This post follows a nanobody against leucyl/phenylalanyl-tRNA--protein transferase from Planctomycetota, with residues numbered sequentially along each chain as shown.

Target sequence: MLARHRTARDDALVNRSRPEADLSPQMLLSAYAQGAFPMADPETGRVDYFTCDPRAIFEPATWQPGERLARTIRNGPFEVRIDSAFEAVVTACATDRSNENRSWIGERIRSAFHDLHKLGLAHSVEAWVGDRLAGGLYGVALGGAFFGESMFTVREPWARDASKVAFAALMRRLGRRGFTLVDSQYANPHVLALGAVEIPFDRYLERLHAAIALDVDFD

Starting nanobody: QVQLQESGGGLVQAGGSLRLSCAASGITSNVLNMAWYRQTPGKQRERIAIIWIFGLAFYVDSVKGRFTISRDDAKNTMYLQMNSLIPEDTAVYYCNLKRLGIDGVEDFWGRGTQVTVSS

Backbone model:
């Protein structure tokens, strides 16, 4: 059951009766530890915390790219970099109008993730072709859990599959460092095609707390 | 600047209990978590218990059920209640505090306190 996915009408009613989400780093980490995540209303910009049931996840210890993606990684033009263009990745994710009118990345959220990145808690994984950013993703690390926030691929043939290449590099890094959980919040056809599985929210919380307990680092 | 001081270590017989304290002084705002580590000669420090500012506490399997970490925010003090001690618990115990600084997560360490468990 989805806890808090909202229509614009529902968000307006909620906004009148509740304070806006506190997006300080401590509150963001607290919310993630409780299985919540922030989303902006695309109409009003109001930010609230949400949960969802079931929850879409990946397991970095066992995840493998499919054969086509593996070939692209080996033979394709991409160089993966970490944390070299965090702001550009977040901006690209926030301005991707092909993600429809339901982009949940507002200005307050972008600023909050900038702060987490400065603290070493949020990271970007980027696929480059030469000096051109072809695609990437960003997310938050907390113990052995990684919260995948968003990804993008430049809409040109030369950048095809760039976000998938970045995702594979993320999964390899996380697996090598002993992470056990990657959160993708809601399932959609893209993450399911990458191999996400859905689990009930109560099982997600058990997995989440076991992952947070691990003494591992993204760097 | 944050300073950490451990106390409560010492010699105890197997099966006994000790309570370690870690007093934090200086600027303690923006705390993220506090933890207890222990170290035996020739080995790396091992984090054995952690408590996050948002209240979640975690333990390694070797101490789970025997040790309890807690915080007293009013006193800026963390505790480790150590019950059912065994000789393998003999180590130097270190207090650790992480906080959100200007340029990243800042780490602070105490100087350690010896715990010795005799049979």
């Amino acid at each position: 059951m989805l806890a808090r996915h909202r229509t614009a009408r529902d968000d307006a009613l909620v906004n009148r009766s509740r304070p806006e989400a506190d997006l300080s780093p401590q509150m963001l980490l607290s919310a993630y530890a409780q299985g919540a995540f922030p989303m902006a209303d695309p109409e009003t910009g109001r930010v609230d915390y949400f949960t969802c049931d079931p929850r879409a996840i990946f397991e970095p210890a066992t995840w493998q790219p499919g054969e086509r993606l593996a070939r692209t990684i080996r033979n394709g033009p991409f160089e993966v970099r970490i944390d070299s263009a965090f702001e550009a990745v977040v901006t690209a994710c926030a301005t991707d109008r092909s993600n429809e009118n339901r982009s949940w990345i507002g200005e307050r959220i972008r600023s909050a993730f900038h702060d987490l990145h400065k603290l070493g808690l949020a990271h970007s994984v980027e696929a480059w072709v030469g000096d051109r950013l072809a695609g990437g993703l960003y997310g938050v690390a907390l113990g052995g859990a990684f919260f995948g926030e968003s990804m993008f691929t430049v809409r040109e043939p030369w950048a095809r599959d760039a976000s998938k290449v970045a995702f594979a590099a993320l999964m390899r890094r996380l697996g090598r460092r002993g992470f056990t959980l990657v959160d993708s919040q809601y399932a959609n056809p893209h993450v399911l095609a990458l191999g996400a599985v859905e689990i009930p929210f109560d099982r997600y919380l058990e997995r989440l707390h076991a992952a947070i307990a691990l003494d591992v680092d993204f760097d | 600047q944050v300073q950490l001081q451990e106390s409560g270590g010492g010699l105890v017989q197997a099966g006994g209990s000790l309570r370690l304290s870690c007093a934090a002084s200086g600027i303690t705002s923006n705390v993220l978590n506090m933890a207890w580590y222990r170290q035996t000669p020739g080995k790396q420090r091992e984090r054995i218990a952690i408590i996050w500012i948002f209240g979640l506490a975690f333990y390694v399997d070797s101490v789970k059920g025997r040790f309890t970490i807690s915080r007293d925010d009013a006193k800026n003090t963390m505790y480790l209640q150590m019950n059912s001690l065994i000789p393998e618990d003999t180590a130097v115990y270190y207090c650790n505090l992480k906080r959100l600084g200007i340029d990243g997560v800042e780490d602070f360490w105490g100087r350690g306190t010896q715990v010795t468990v005799s049979s």

Everything here is computed, not measured: the structures are models, and the verdicts on binding are predictions taken from a model's own score of the interface.

### T at 30, F at 56

What happens when the starting design takes N to T at position 30 and L to F at position 56? The variant is predicted to weaken binding severely, so the incumbent stays. In the incumbent, N30 in CDR1 only grazes the target's Q26, while L56 in CDR2 rests against the target's H209. With both edits, the model finds no dependable placement for the binder. F is bulkier than L, which may crowd the spot beside H209, but the pair can't be separated.

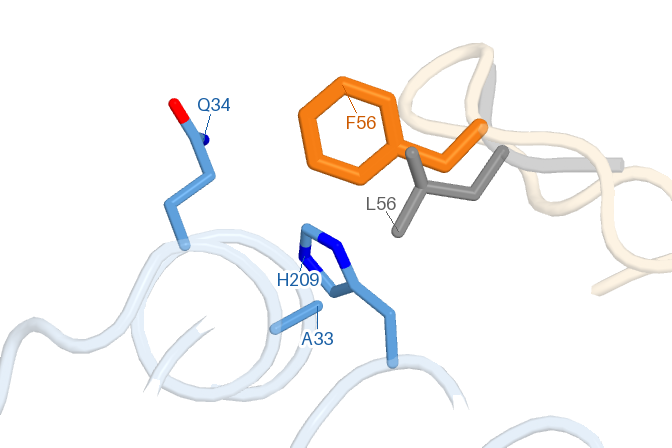
L to F at position 56, near A33, Q34 and H209 of the target; the old side chain is gray, the new one orange and the target's residues blue. Only one of the repeated predictions is pictured each time, with dashes for its possible hydrogen bonds; the description keeps to bonds found in a majority of the models.

### V at 54, G at 58

Can CDR2 manage with smaller side chains, F to V at position 54 and F to G at position 58? Predicted affinity is far lower, and neither edit is kept. The incumbent's F54 lies against L29, S30 and A33 of the target, and its F58 covers H209, I212 and A213. Both edits remove an aromatic ring, and G leaves no side chain at all. The likely cost is lost nonpolar surface, though the variant has no reliable pose in which to check it.

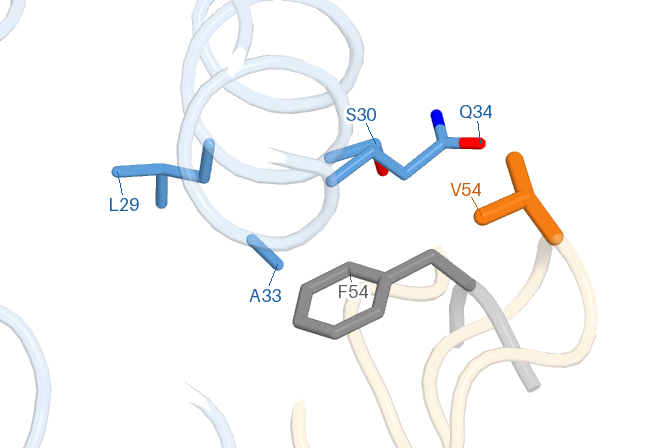
F to V at position 54, with L29, S30, A33 and Q34 of the target.

### H at 104, S at 105

How does CDR3 respond to G to H at position 104 and V to S at position 105? The modelled interface deteriorates drastically, and the incumbent remains in place. There, G104 makes light contact with the target's K118 and L119, and V105 sits against the target's L121. H brings a ring where there was no side chain, and S puts a polar group where V was nonpolar. Either could plausibly disturb this stretch, and the model no longer settles on a way to dock.

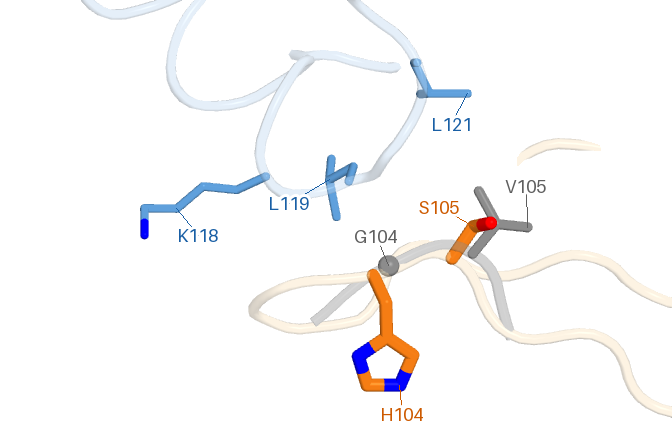
G to H at position 104 and V to S at position 105, beside K118, L119 and L121 of the target.

### I at 100, A at 105

Do gentler, still nonpolar swaps in CDR3 behave differently: L to I at position 100 with V to A at position 105? The variant underperforms in silico by a wide margin, so the incumbent holds. Its L100 touches Q26 and L119 of the target, and its V105 meets L121. I has the same size as L but a different shape, while A is smaller than V and offers less surface. The fit may be sensitive to such small changes, but with no trustworthy pose the contacts can't say which edit matters.

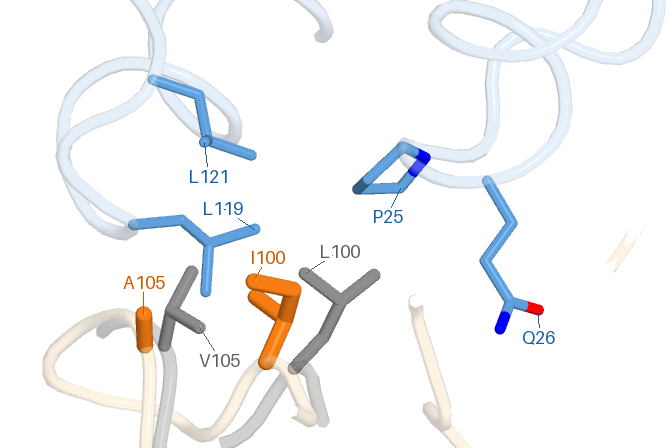
L to I at position 100 and V to A at position 105, laid onto the earlier design's pose, with P25, Q26, L119 and L121 of the target.

### Y at 101, S at 103

What do G to Y at position 101 and D to S at position 103 do, also in CDR3? They are predicted to destabilize the complex strongly, and the incumbent is unchanged. Its G101 brushes the target's L119, and its D103 comes near the target's K118. S removes a negative charge close to a positively charged residue, which may account for part of the loss. The large Y arrives at the same time, so the blame stays shared.

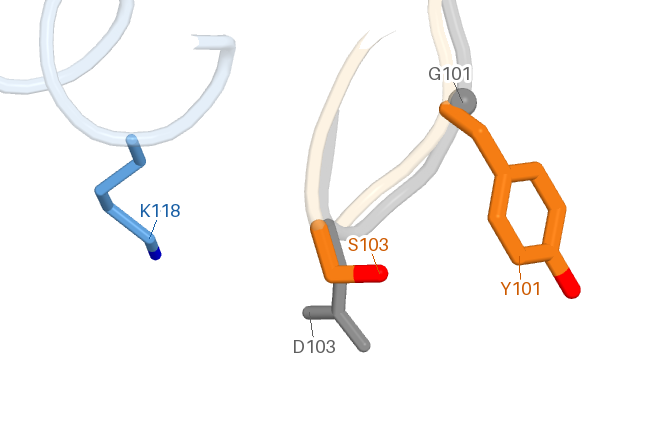
G to Y at position 101 and D to S at position 103, near K118 of the target.

### S at 56, Y at 58

Does CDR2 accept more polar side chains, L to S at position 56 and F to Y at position 58? Predicted affinity drops heavily, and the incumbent is kept. L56 rests against H209 of the target, and F58 spans H209, I212 and A213. S is small and polar, and Y adds a hydroxyl to the ring. Both edits probably suit this largely nonpolar patch less well, although the model gives no firm pose to confirm it.

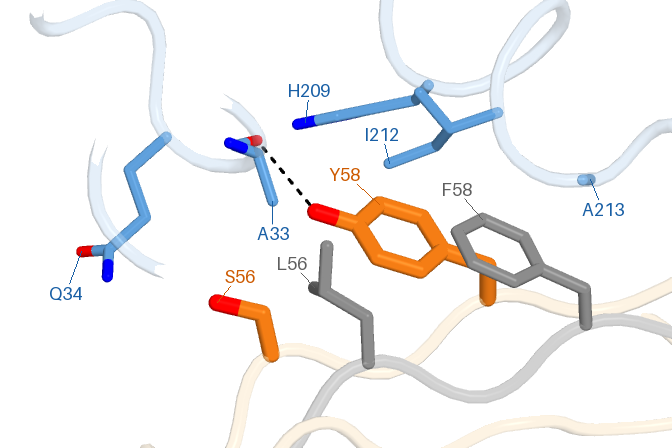
L to S at position 56 and F to Y at position 58, with A33, Q34, H209, I212 and A213 of the target.

### S at 54, K at 58

And if the same loop takes F to S at position 54 and F to K at position 58? Binding is predicted to be much weaker, and the incumbent stands. Two aromatic side chains give way to a small polar one and a positively charged one. F54 had covered L29, S30 and A33 of the target, and F58 had covered H209, I212 and A213. A charge probably sits poorly against I212 and A213, but no confident docking emerges to show where K58 would go.

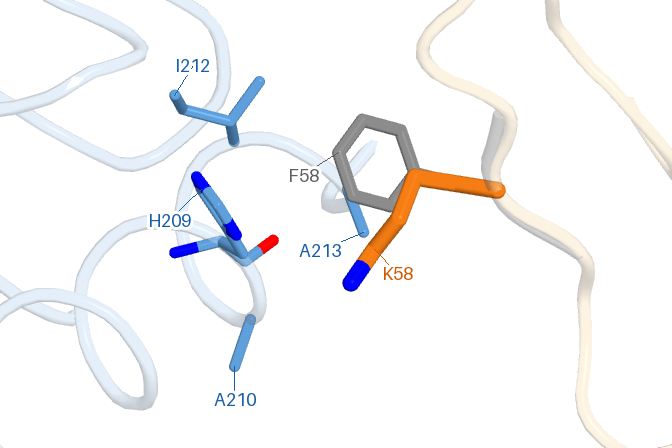
F to K at position 58, laid onto the earlier design's pose, with H209, A210, I212 and A213 of the target.

### Y at 52, F at 100

Can one aromatic replace another in CDR2, W to Y at position 52, while CDR3 takes L to F at position 100? The variant performs on a par with the incumbent in silico, so the edits are not carried forward. Y52 keeps the contact W52 had with the target's L142 but loses I212. F100 keeps Q26 and L119 of the target and adds P25, while the unedited V105 loses its contact with L121. These gains and losses may roughly cancel.

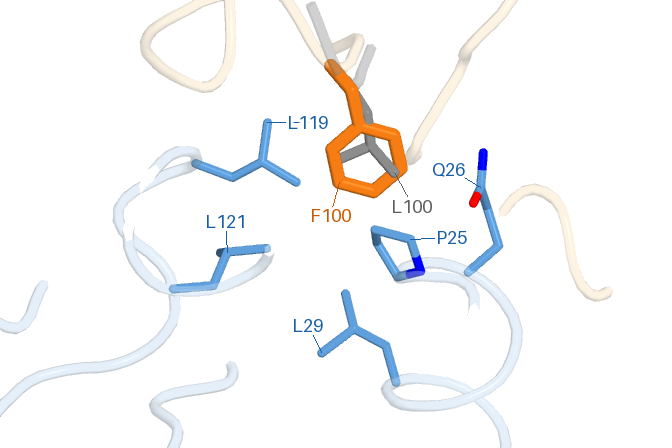
L to F at position 100, with P25, Q26, L29, L119 and L121 of the target.

### K at 101, N at 104

What if two glycines in CDR3 gain side chains, G to K at position 101 and G to N at position 104? The modelled interface worsens greatly, leaving the incumbent as it was. G101 lightly touches the target's L119, and G104 touches K118 and L119. K101 adds a positive charge in a region that already holds the target's K118, so repulsion is one possible reason. The binder's placement is too uncertain to test that.

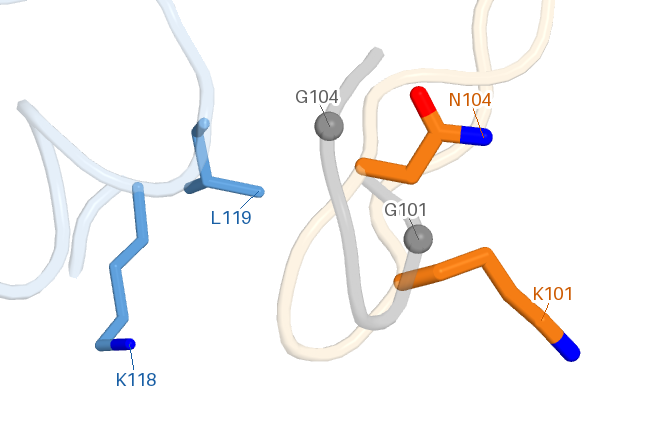
G to K at position 101 and G to N at position 104, beside K118 and L119 of the target.

### M at 56, M at 100

How does the design fare with M in two places, L to M at position 56 and L to M at position 100? This variant is predicted to strengthen binding, and both edits carry forward into a new incumbent. The edited sites don't gain contact: M56 only skims A33 and H209 of the target, and M100 keeps L119 but not Q26. Elsewhere, Y37 now hydrogen-bonds to the target's D215, and R47 to the backbone of L214. V31 loses its backbone hydrogen bond to Q26, and V105 its contact with L121. The new hydrogen bonds may explain the gain, but the credit can't be split between the edits.

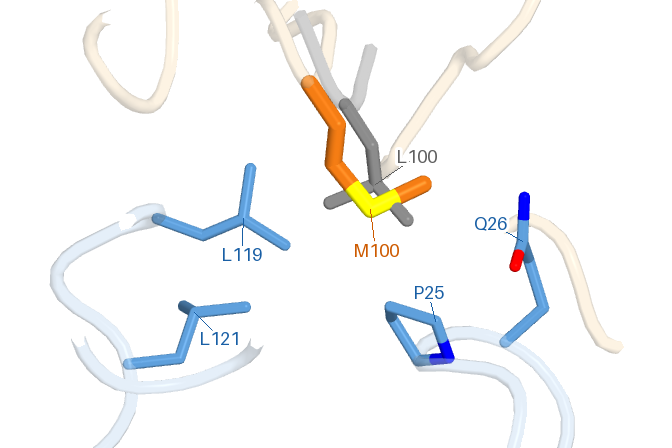
L to M at position 100, with P25, Q26, L119 and L121 of the target.

### Y at 32, Y at 58

Can the new incumbent take two tyrosines, L to Y at position 32 in CDR1 and F to Y at position 58 in CDR2? It is predicted to bind far less well with them, so it goes on without them. L32 makes slight contact with L29 and L121 of the target, and F58 still covers H209, I212 and A213. Both edits add a hydroxyl near nonpolar residues, a plausible cost. Y at position 58 has now fared badly with two different partners.

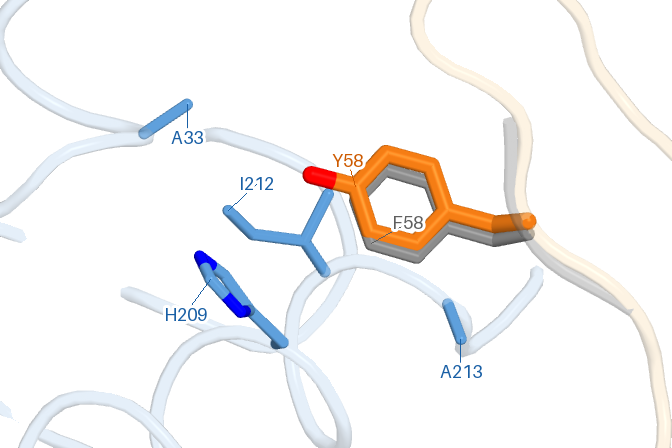
F to Y at position 58, laid onto the earlier design's pose, with A33, H209, I212 and A213 of the target.

### N at 54, I at 100

What follows from F to N at position 54 and M to I at position 100? Predicted affinity is much lower, and the incumbent is retained. This time the model does give contacts. N54 hydrogen-bonds to the target's S30 but no longer lies against L29 and A33, while I100 still meets L119. R47 gains a hydrogen bond to the backbone of I212, W52 reaches L29, and M56 reaches Q34. One polar bond may not repay the lost aromatic surface, yet the contacts alone don't account for so large a drop.

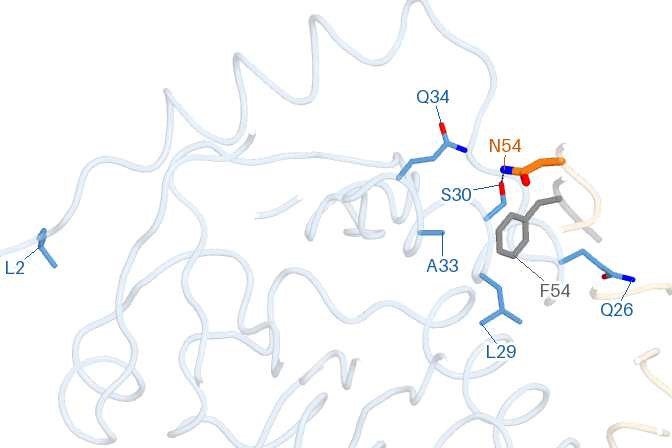
F to N at position 54, with L2, Q26, L29, S30, A33 and Q34 of the target.

### W at 58, A at 105

Would a larger aromatic work in CDR2, F to W at position 58, alongside V to A at position 105 in CDR3? The complex is predicted to be strongly destabilized, and the incumbent keeps its place. F58 fills the space by H209, I212 and A213 of the target, where W may be too large. V105 shares a backbone-to-backbone hydrogen bond with the target's L119 in this incumbent. With no clear pose for the variant, the fate of that bond is unknown.

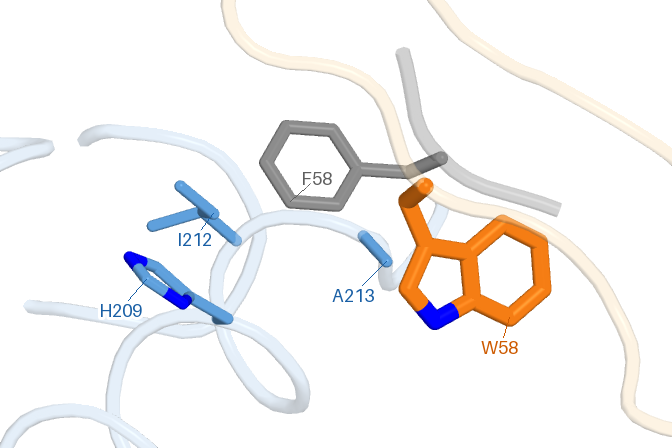
F to W at position 58, with H209, I212 and A213 of the target.

### I at 31, G at 53

What do V to I at position 31 in CDR1 and I to G at position 53 in CDR2 change? The variant outperforms the incumbent in silico, and with both edits it becomes the new one. V31 had no steady contact, whereas I31 makes a backbone hydrogen bond to the target's Q26. I53 had rested against Q26, and G53 scarcely reaches it. V105 now lies against L119, while Y37 loses its hydrogen bond to D215. With contacts both won and lost, the source of the gain stays open.

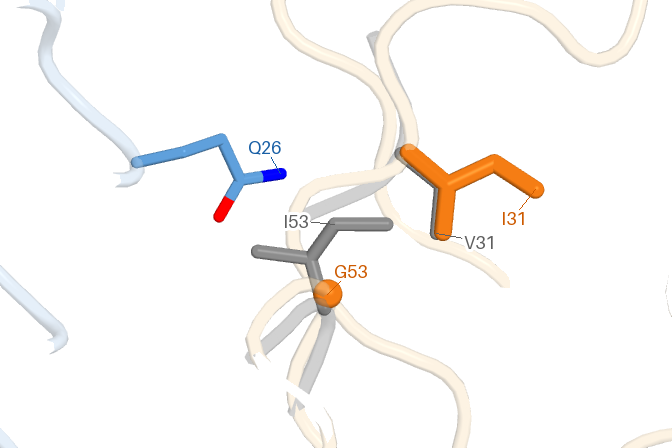
V to I at position 31 and I to G at position 53, near Q26 of the target.

### M at 32, S at 104

Does the latest incumbent tolerate L to M at position 32 and G to S at position 104? Binding is predicted to suffer badly, and neither edit is adopted. L32 lightly touches Q26, L29 and L121 of the target, and G104 touches K118 and L119. Both changes are modest in size, so the scale of the loss is hard to explain from contacts this slight, and the model offers no settled pose to help.

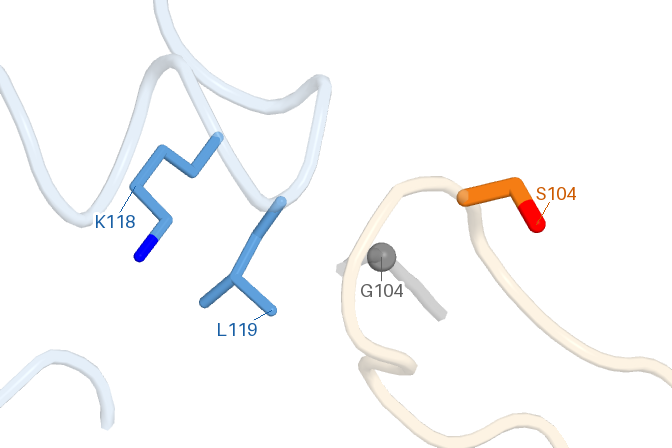
G to S at position 104, laid onto the earlier design's pose, with K118 and L119 of the target.

### The best design

The overall best is the variant with I31 and G53, which also carries M56 and M100. Its predicted binding is far stronger than the starting design's, and its modelled interface is confident.

Final nanobody: QVQLQESGGGLVQAGGSLRLSCAASGITSNILNMAWYRQTPGKQRERIAIIWGFGMAFYVDSVKGRFTISRDDAKNTMYLQMNSLIPEDTAVYYCNLKRMGIDGVEDFWGRGTQVTVSS

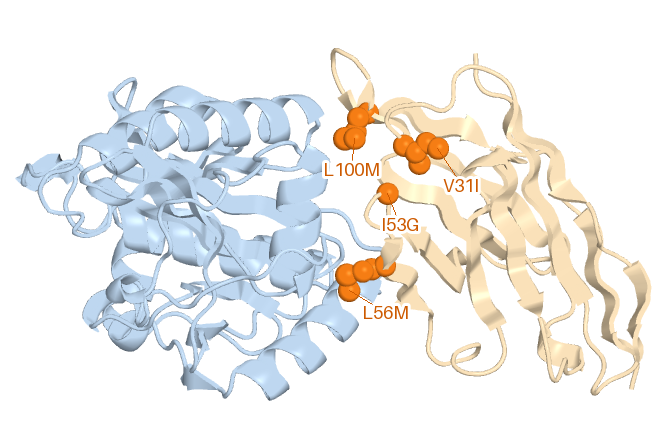
The whole final complex, with the target in pale blue, the binder in pale orange and the side chains that differ from the start as orange spheres.

### What this target wants from a binder

The predictions favor a nonpolar, aromatic CDR2. F54 lies against L29, S30 and A33 of the target, and F58 against H209, I212 and A213. V, S and N all fare badly at position 54, as do G, Y, K and W at position 58. Every one of those edits had a partner, so the evidence is consistent rather than clean. Keeping F at both is the safer choice.

Position 56 seems to favor a flexible nonpolar side chain: M appears in an improved variant, F and S in poor ones. Position 100 also does well with M, while F, paired with Y52, makes no real difference, and I sits in two failures. W52 contacts L142, and Y may serve there too.

In the rest of CDR3, the predictions favor leaving G101, D103, G104 and V105 alone. Side chains added at the two glycines, loss of the negative charge near the target's K118, and S or A in place of V all coincide with large losses. In CDR1, L32 looks best kept, and I31 with G53 is a favorable pair whose shares are unknown.

Finally, R47 was never edited, but its salt bridge with the target's D215 is present in both the first and the final design. A positive charge there matches a negative one on the target, a good reason to preserve it.